# Nanobody mutants against 5-formyltetrahydrofolate cyclo-ligase

The target is 5-formyltetrahydrofolate cyclo-ligase from Staphylococcaceae.

Target sequence: MDKKSLRQEKIKLMKAFAVEDQKPSADQYLTEALMHTSEYESAKRIGIVLSMPHEVDTYPIISKMISDNKKVYVPETNYKAKEMSFKHVDDLSNIGPDDKGINHVISDTEISNDLDLLIVPGLAFNDAGYRIGYGGGYFDKFLTHHQQSTISLIYDFQLDDFEIEAHDQPVQALIIATTK

Starting nanobody, numbered sequentially: QVQLQESGGGLVQAGGSLRLSCAASGGIDSVNYMGWFRQAPGKEREFVAASSLFTGSTYYADSVRGRFTISRDNAKNTVYLEMNSLKPEDTAVYYCAAMFSLDFLTDDVDDNGFWGQGTQVTVSS

This is the structural model for those sequences.
Amino acid sequence: MDKKSLRQEKIKLMKAFAVEDQKPSADQYLTEALMHTSEYESAKRIGIVLSMPHEVDTYPIISKMISDNKKVYVPETNYKAKEMSFKHVDDLSNIGPDDKGINHVISDTEISNDLDLLIVPGLAFNDAGYRIGYGGGYFDKFLTHHQQSTISLIYDFQLDDFEIEAHDQPVQALIIATTK
Amino acid sequence: QVQLQESGGGLVQAGGSLRLSCAASGGIDSVNYMGWFRQAPGKEREFVAASSLFTGSTYYADSVRGRFTISRDNAKNTVYLEMNSLKPEDTAVYYCAAMFSLDFLTDDVDDNGFWGQGTQVTVSS
Repeated sequence: MDKKSLRQEKIKLMKAFAVEDQKPSADQYLTEALMHTSEYESAKRIGIVLSMPHEVDTYPIISKMISDNKKVYVPETNYKAKEMSFKHVDDLSNIGPDDKGINHVISDTEISNDLDLLIVPGLAFNDAGYRIGYGGGYFDKFLTHHQQSTISLIYDFQLDDFEIEAHDQPVQALIIATTK
Repeated sequence: QVQLQESGGGLVQAGGSLRLSCAASGGIDSVNYMGWFRQAPGKEREFVAASSLFTGSTYYADSVRGRFTISRDNAKNTVYLEMNSLKPEDTAVYYCAAMFSLDFLTDDVDDNGFWGQGTQVTVSS
């Protein structure tokens, strides 16, 4: 199955799962499992995405990270430069939509790519920690240029086989929620 | 596979209006956005407008906000771009897109989703 077809399949599966009764408990398991990792316990500066409705819900994770006194950073994409950087979130009330409706930090906070831990999103993952994302390659590019601990939080149906490209970068660990 | 067919392009005088249509066939439940991009001669393809298939929310580039309106007919899997107060700088090939994400713009056209063949819009002064 080519990468485009795999993206279609996983988006469809994630959308179907997002309305199931098991979604909240799967997301809670992923949150709790993350909090018990040594990577999380030792990290001070953590990068994480602002989730879309079909994705693993990162908003409760961000709330807990803030309450645990972690410095939390979320992506801010520069579309003209085609680069991703991370912007500090001090309070979820400072998150709002941009003119594309994409949530971002609306306050004037620190931008920094110096992270101890990065929670990396994706649509499909293999057993070696390689990912297929939405197609822009922003996380593979970021991982090529920055070193930090990396964890992905996934549903079991996101596991698959696919060909790895030369510039692809794996995450170091997967935490997998069972969905059946 | 998602296939997209644009129509409605043409020649119009400055200040005029056009309505573009894009009919989608195939499984659009596998994408998150439908919208429009445009490419003028010698320029990069740029975002124009999009609609979220999740929320129905609409998004516009600053250069077209207030002049263009994107809408969708869910029963026909069709998106429309109503273009009013057209200017010569709106001259471009307009591409319909069915996209996985709005964060992954233009340079990776085939990786970001599905694209139509384009329809020419020419605005004369």

All structures and effects are computational predictions, with no laboratory measurement behind them.

## F54L

CDR2 Phe54 rests against target Lys15 and His54. The predicted effect of F54L on binding is neutral. Leucine contacts target Pro53 instead, perhaps compensating, and binder Asp103 loses its hydrogen bond to target Tyr79. The starting design remains the parent sequence.

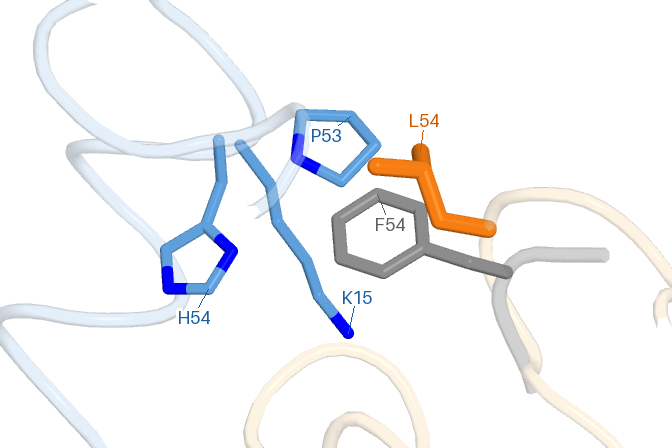
F54L with target Lys15, Pro53 and His54 (old side chain gray, new orange, target blue). These views use one predicted model apiece and draw its polar contacts as dashes; the description keeps to bonds found in a majority of the models.

## N32L and T55G

CDR1 Asn32 hydrogen-bonds to target Lys15; CDR2 Thr55 has no lasting contact. Predicted affinity increases, and both mutations enter the parent sequence. Leu32 nestles among target Ile11, Lys15, His54 and Tyr134, while Gly55 stays clear and framework Phe47 leaves target Lys100. Broader nonpolar contact may outweigh the hydrogen bond, although T55G could contribute.

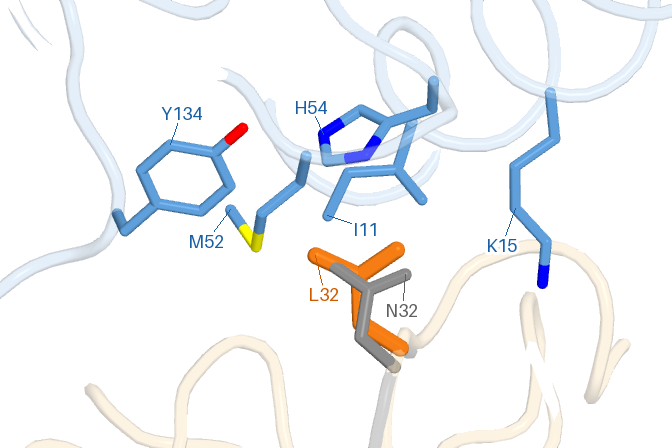
N32L with target Ile11, Lys15, Met52, His54 and Tyr134.

## S30I and L105F

CDR1 Ser30 hydrogen-bonds to target Gln8; CDR3 Leu105 lies against target Tyr79, Lys82 and Tyr138. The likely result is a large loss in modelled affinity, and the mutant is dropped. No reliable complex emerges. Isoleucine lacks serine's hydroxyl, and phenylalanine may crowd its site.

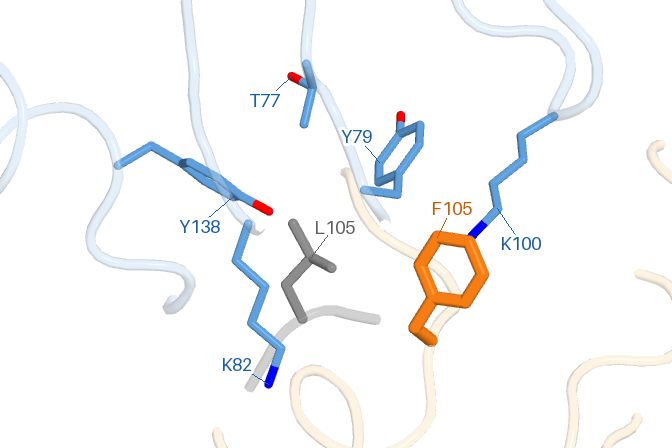
L105F, overlaid on the earlier pose, with target Thr77, Tyr79, Lys82, Lys100 and Tyr138.

## F54W, F100Y, L105A and F114Y

Phe54 covers target Lys15, Ala18, Pro53 and His54. In CDR3, Phe100 meets target Lys4, Arg7, Gln8 and Ile11, Leu105 meets Tyr79, Lys82 and Tyr138, and Phe114 meets Lys4 and Gln8. These mutations leave the predicted hold much looser and are discarded. The binder's placement becomes uncertain. Larger, more polar rings may fit poorly, but no single cause is isolated.

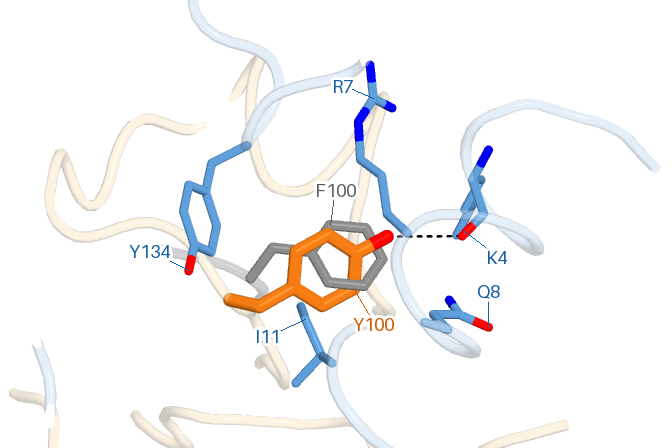
F100Y with target Lys4, Arg7, Gln8, Ile11 and Tyr134.

## L53N and F114G

CDR2 Leu53 grazes target Lys15; Phe114 leans on target Lys4 and Gln8. The predicted effect on binding is strongly negative, so neither mutation is kept. No dependable arrangement is found. Removing a ring from the target's first helix plausibly costs more than altering a marginal contact.

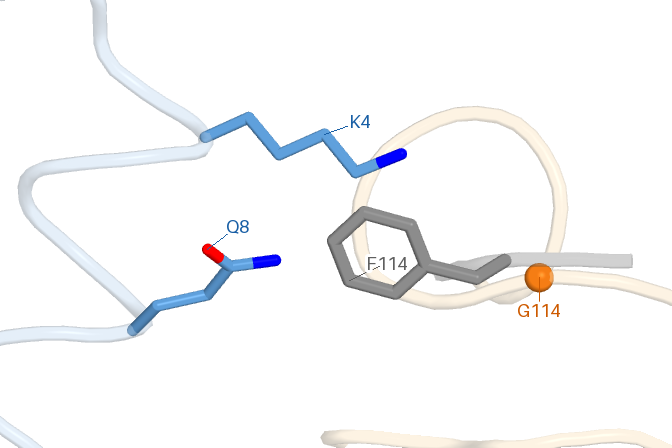
F114G with target Lys4 and Gln8.

## L32N and L105G

Leu32 contacts target Ile11, Lys15, His54 and Tyr134; Leu105 contacts target Tyr79, Lys82 and Tyr138. Predicted affinity is maintained, and the parent sequence stands. Asn32 regains its hydrogen bond to target Lys15, Gly105 only skims target Lys82, and Phe54 leaves target His54. The mutations may offset each other, or both may matter little.

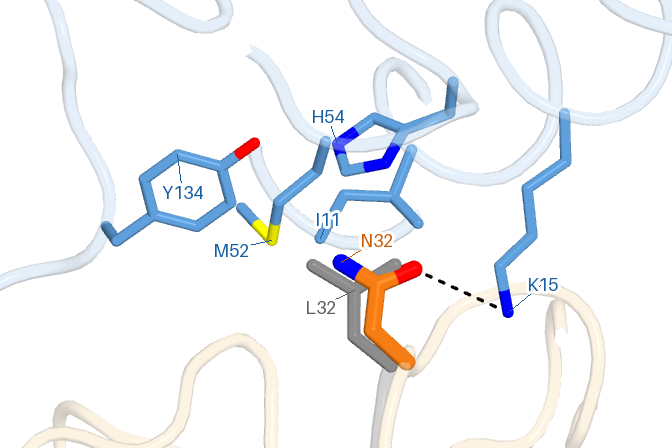
L32N with target Ile11, Lys15, Met52, His54 and Tyr134.

## D29S, Y33F, L102F and F114V

CDR1 Asp29 forms a salt bridge with target Lys12 and a backbone hydrogen bond with Lys15. Tyr33 (CDR1) brushes target Met52, Leu102 (CDR3) brushes target Lys100 and Ile102, and Phe114 adjoins target Lys4 and Gln8. The prediction points to a large affinity loss, and the set is rejected. With no trustworthy complex to inspect, the missing charge at 29 and ring at 114 are only suspects.

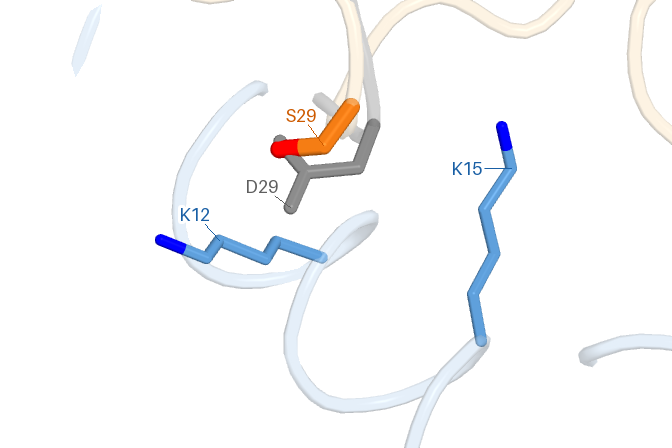
D29S with target Lys12 and Lys15.

## D29Y and G113L

Asp29 engages target Lys12 and Lys15; the backbone of CDR3 Gly113 hydrogen-bonds to target Lys4. The mutations leave the modelled grip far weaker and are dropped. The binding mode is unresolved. Tyrosine cannot form the salt bridge, and leucine may disfavor a backbone shape that glycine allows.

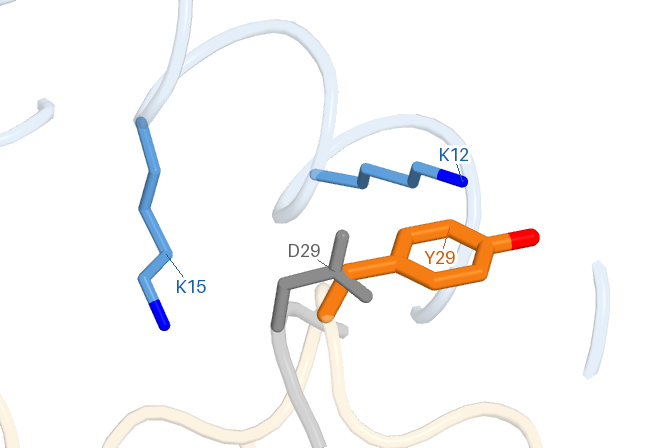
D29Y, overlaid on the earlier pose, with target Lys12 and Lys15.

## Y59W and D107Q

CDR2 Tyr59 lies against target Lys100 and Gly101; CDR3 Asp107 pairs with target Lys82. The predicted effect is negative, and the parent sequence is retained. Trp59 contacts target Lys100 and Ile102 and hydrogen-bonds to the Lys100 backbone. Gln107 disengages, Asp108 takes over the salt bridge, and Leu102 and Thr106 reach target Tyr79. However, Asp29 loses its bridge to target Lys12, and Leu32 and Phe54 leave target Lys15. These losses along the helix may outweigh the gains.

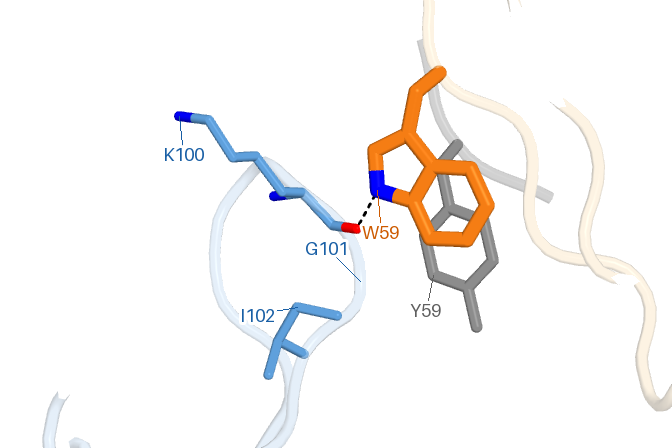
Y59W with target Lys100, Gly101 and Ile102.

## F104Y and L105G

CDR3 Phe104 touches target Lys100; Leu105 touches target Tyr79, Lys82 and Tyr138. Predicted affinity increases, and both mutations are carried forward. Tyr104 keeps the lysine contact, Gly105 makes no persistent contact, and Asp103 settles against target Tyr79. Removing the leucine may let the loop seat better, though the added hydroxyl could also matter.

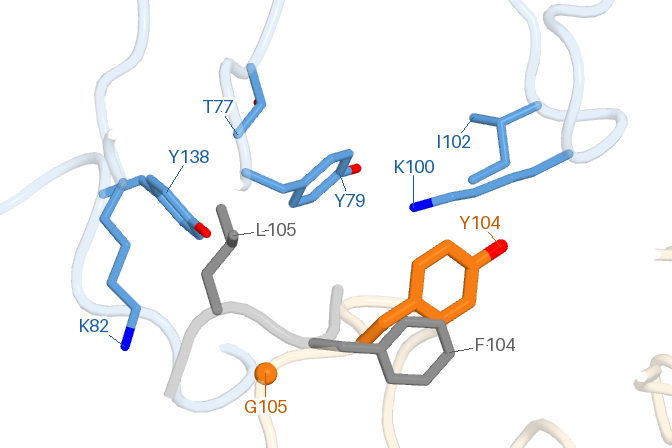
L105G and F104Y with target Thr77, Tyr79, Lys82, Lys100, Ile102 and Tyr138.

## M99L, L102T, Y104L and D107G

Within CDR3, Met99 makes no regular contact, Leu102 meets target Ile102, Tyr104 meets target Lys100, and Asp107 pairs with target Lys82. The likely result is a gain in modelled affinity, and this mutant becomes the parent sequence.

Thr102 hydrogen-bonds to the target Lys100 backbone. Leu104 skims target Gly135 and Gly136, Gly107 skims Gly136, and Leu99 stays clear. Phe47 returns to target Lys100, Thr106 reaches target Lys82, and framework Arg65 trades a hydrogen bond to the backbone of target Asp99 for a salt bridge. The new polar pairings may help, but credit belongs to the set.

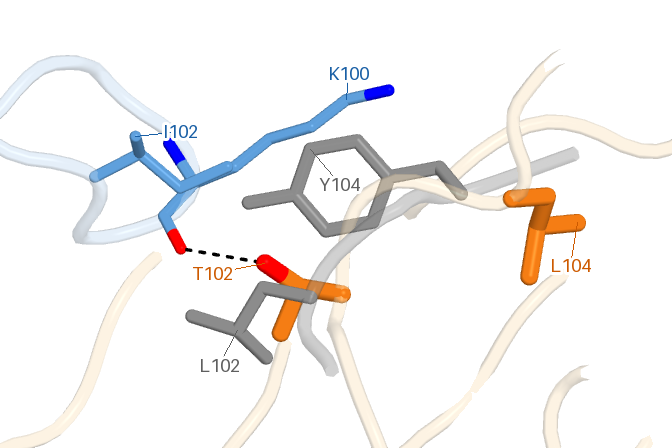
L102T and Y104L with target Lys100 and Ile102.

## D110E and F114L

CDR3 Asp110 makes a backbone hydrogen bond with target Lys4; Phe114 sits against target Lys4 and Gln8. The pair leaves the predicted hold much looser and is discarded. No convincing complex forms. Glutamate preserves the charge, so its extra length or the loss of the flat ring at 114 may be responsible.

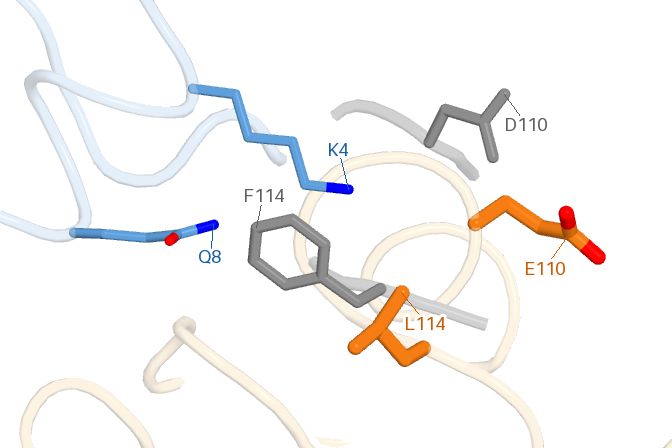
F114L and D110E with target Lys4 and Gln8.

## D29Y and F100Q

Asp29 engages target Lys12 and Lys15; Phe100 lodges among target Lys4, Arg7, Gln8, Ile11 and Tyr134. The computed effect on binding is strongly negative, and neither mutation is kept. The binder cannot be placed reliably, plausibly because a salt bridge and a broad nonpolar contact disappear together.

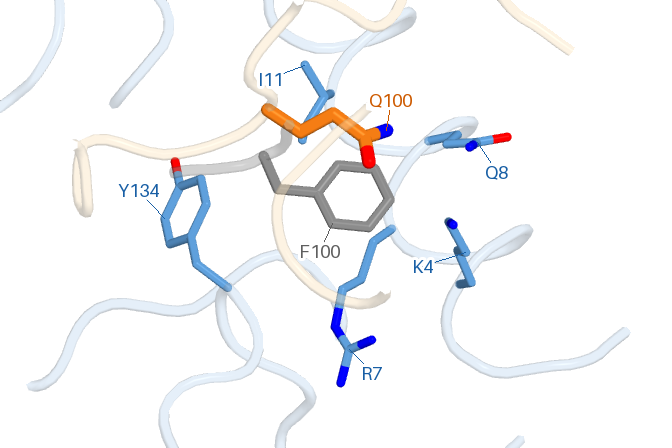
F100Q with target Lys4, Arg7, Gln8, Ile11 and Tyr134.

## D103N and N112E

CDR3 Asp103 contacts target Tyr79, Ile102 and Tyr138, hydrogen-bonding to the last. CDR3 Asn112 lightly touches target Tyr134, Gly135 and Gly136. Predicted affinity decreases, so the parent sequence stands. Asn103 keeps both tyrosines and the hydrogen bond but leaves target Ile102, and Glu112 disengages. A neutral amide may bond more weakly than a carboxylate, or glutamate may fit poorly.

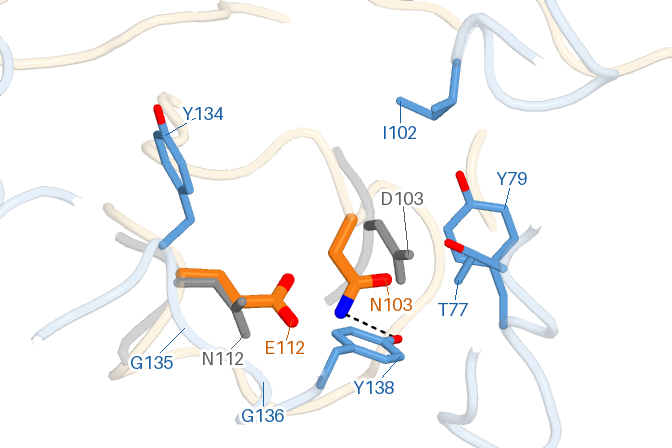
D103N and N112E with target Thr77, Tyr79, Ile102, Tyr134, Gly135, Gly136 and Tyr138.

## D29W and G105R

Asp29 engages target Lys12 and Lys15; Gly105 grazes target Lys82, Gly136 and Tyr138. A large affinity loss is expected, and the mutant is rejected. Its orientation on the target is undetermined. Both mutations add bulk and make the binder more positive near target lysines, which is probably unfavorable.

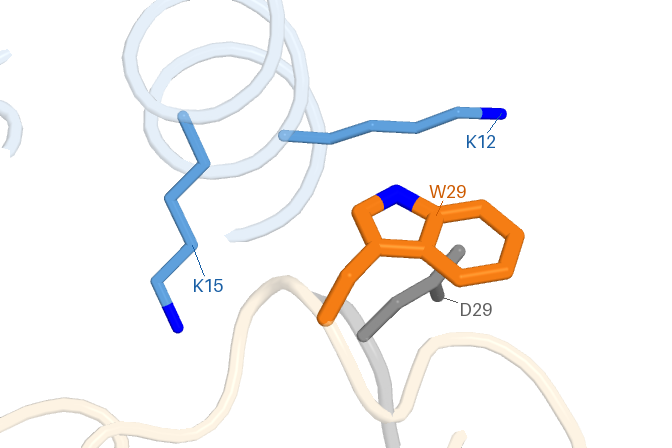
D29W with target Lys12 and Lys15.

## T102L and G105Y

Thr102 hydrogen-bonds to the target Lys100 backbone; Gly105 skims target Lys82, Gly136 and Tyr138. The mutations leave the predicted hold looser and are dropped. Leu102 only brushes target Lys100, while Tyr105 leans on target Lys82. Arg65 loses its bridge to target Asp99, and Asp103 its hydrogen bond to target Tyr138. The added packing apparently fails to replace these polar interactions.

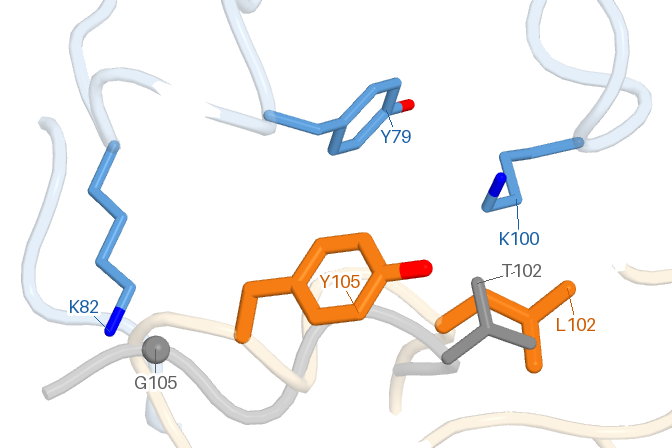
G105Y and T102L with target Tyr79, Lys82 and Lys100, the old binder overlaid on the new pose.

## G105W and D110Y

Gly105 lies just within reach of target Lys82, Gly136 and Tyr138; Asp110 makes a backbone hydrogen bond with target Lys4. The predicted effect is strongly negative, and the parent sequence is retained.

The binder shifts, with Trp105 against target Tyr79, Lys100 and Ile102, and Tyr110 disengaged. Thr102 reaches target Tyr134 and Arg65 bonds to the target Asp99 backbone. Ser30, however, loses its hydrogen bond to target Gln8, Leu32 leaves target Lys15, and Phe47 leaves target Lys100. Accommodating the large rings may pull the binder out of register.

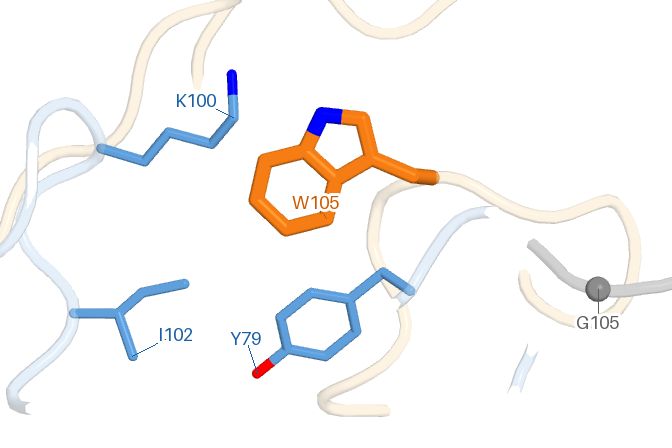
G105W with target Tyr79, Lys100 and Ile102, the old binder overlaid on the new pose.

## S57G

CDR2 Ser57 has no lasting target contact. Predicted affinity increases, and S57G is adopted. Gly57 also stays clear, so contacts do not explain the gain; an effect on loop shape is possible.

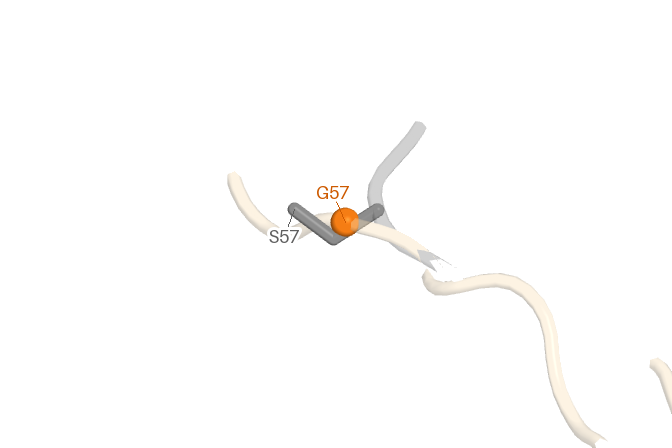
S57G, with no target residue close enough to be drawn.

## Resulting design

The best design carries N32L, T55G, S57G, M99L, L102T, F104L, L105G and D107G. Its interface is modelled with confidence, and its predicted binding far exceeds that of the starting nanobody.

Final sequence: QVQLQESGGGLVQAGGSLRLSCAASGGIDSVLYMGWFRQAPGKEREFVAASSLFGGGTYYADSVRGRFTISRDNAKNTVYLEMNSLKPEDTAVYYCAALFSTDLGTGDVDDNGFWGQGTQVTVSS

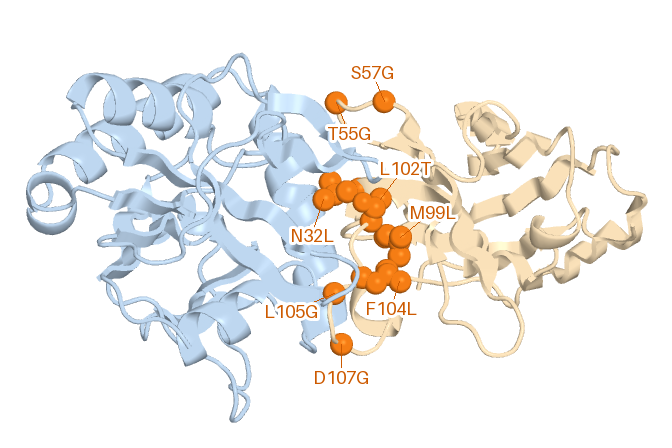
The final complex, with the target pale blue, the binder pale orange and side chains differing from the start as orange spheres.

## What the predictions favor

Along the target's first helix, from Lys4 to Val19, the predictions favor nonpolar side chains at binder positions 32, 54, 100 and 114: leucine at 32, phenylalanine or leucine at 54, and phenylalanine at the other two. An acidic Asp29 complements target Lys12, Ser30 bonds to target Gln8, and backbone hydrogen bonds tie Val31, Asp110, Asp111 and Gly113 to the helix's basic residues.

Around target Asp99 and Lys100, the favored arrangement combines aromatic Phe47 and Tyr59, a hydroxyl at Thr102 and a positive Arg65. Asp103 accepts a hydrogen bond from target Tyr138, while Thr106 and framework Glu44 engage target Lys82. Glycine suits positions 55, 57, 105 and 107, although only S57G is tested alone.

The predictions argue against aromatic or arginine side chains at 105 and against replacing Asp29, Phe100, Asp110 or Phe114. Every such mutant has weaker modelled binding, though each also carries other mutations.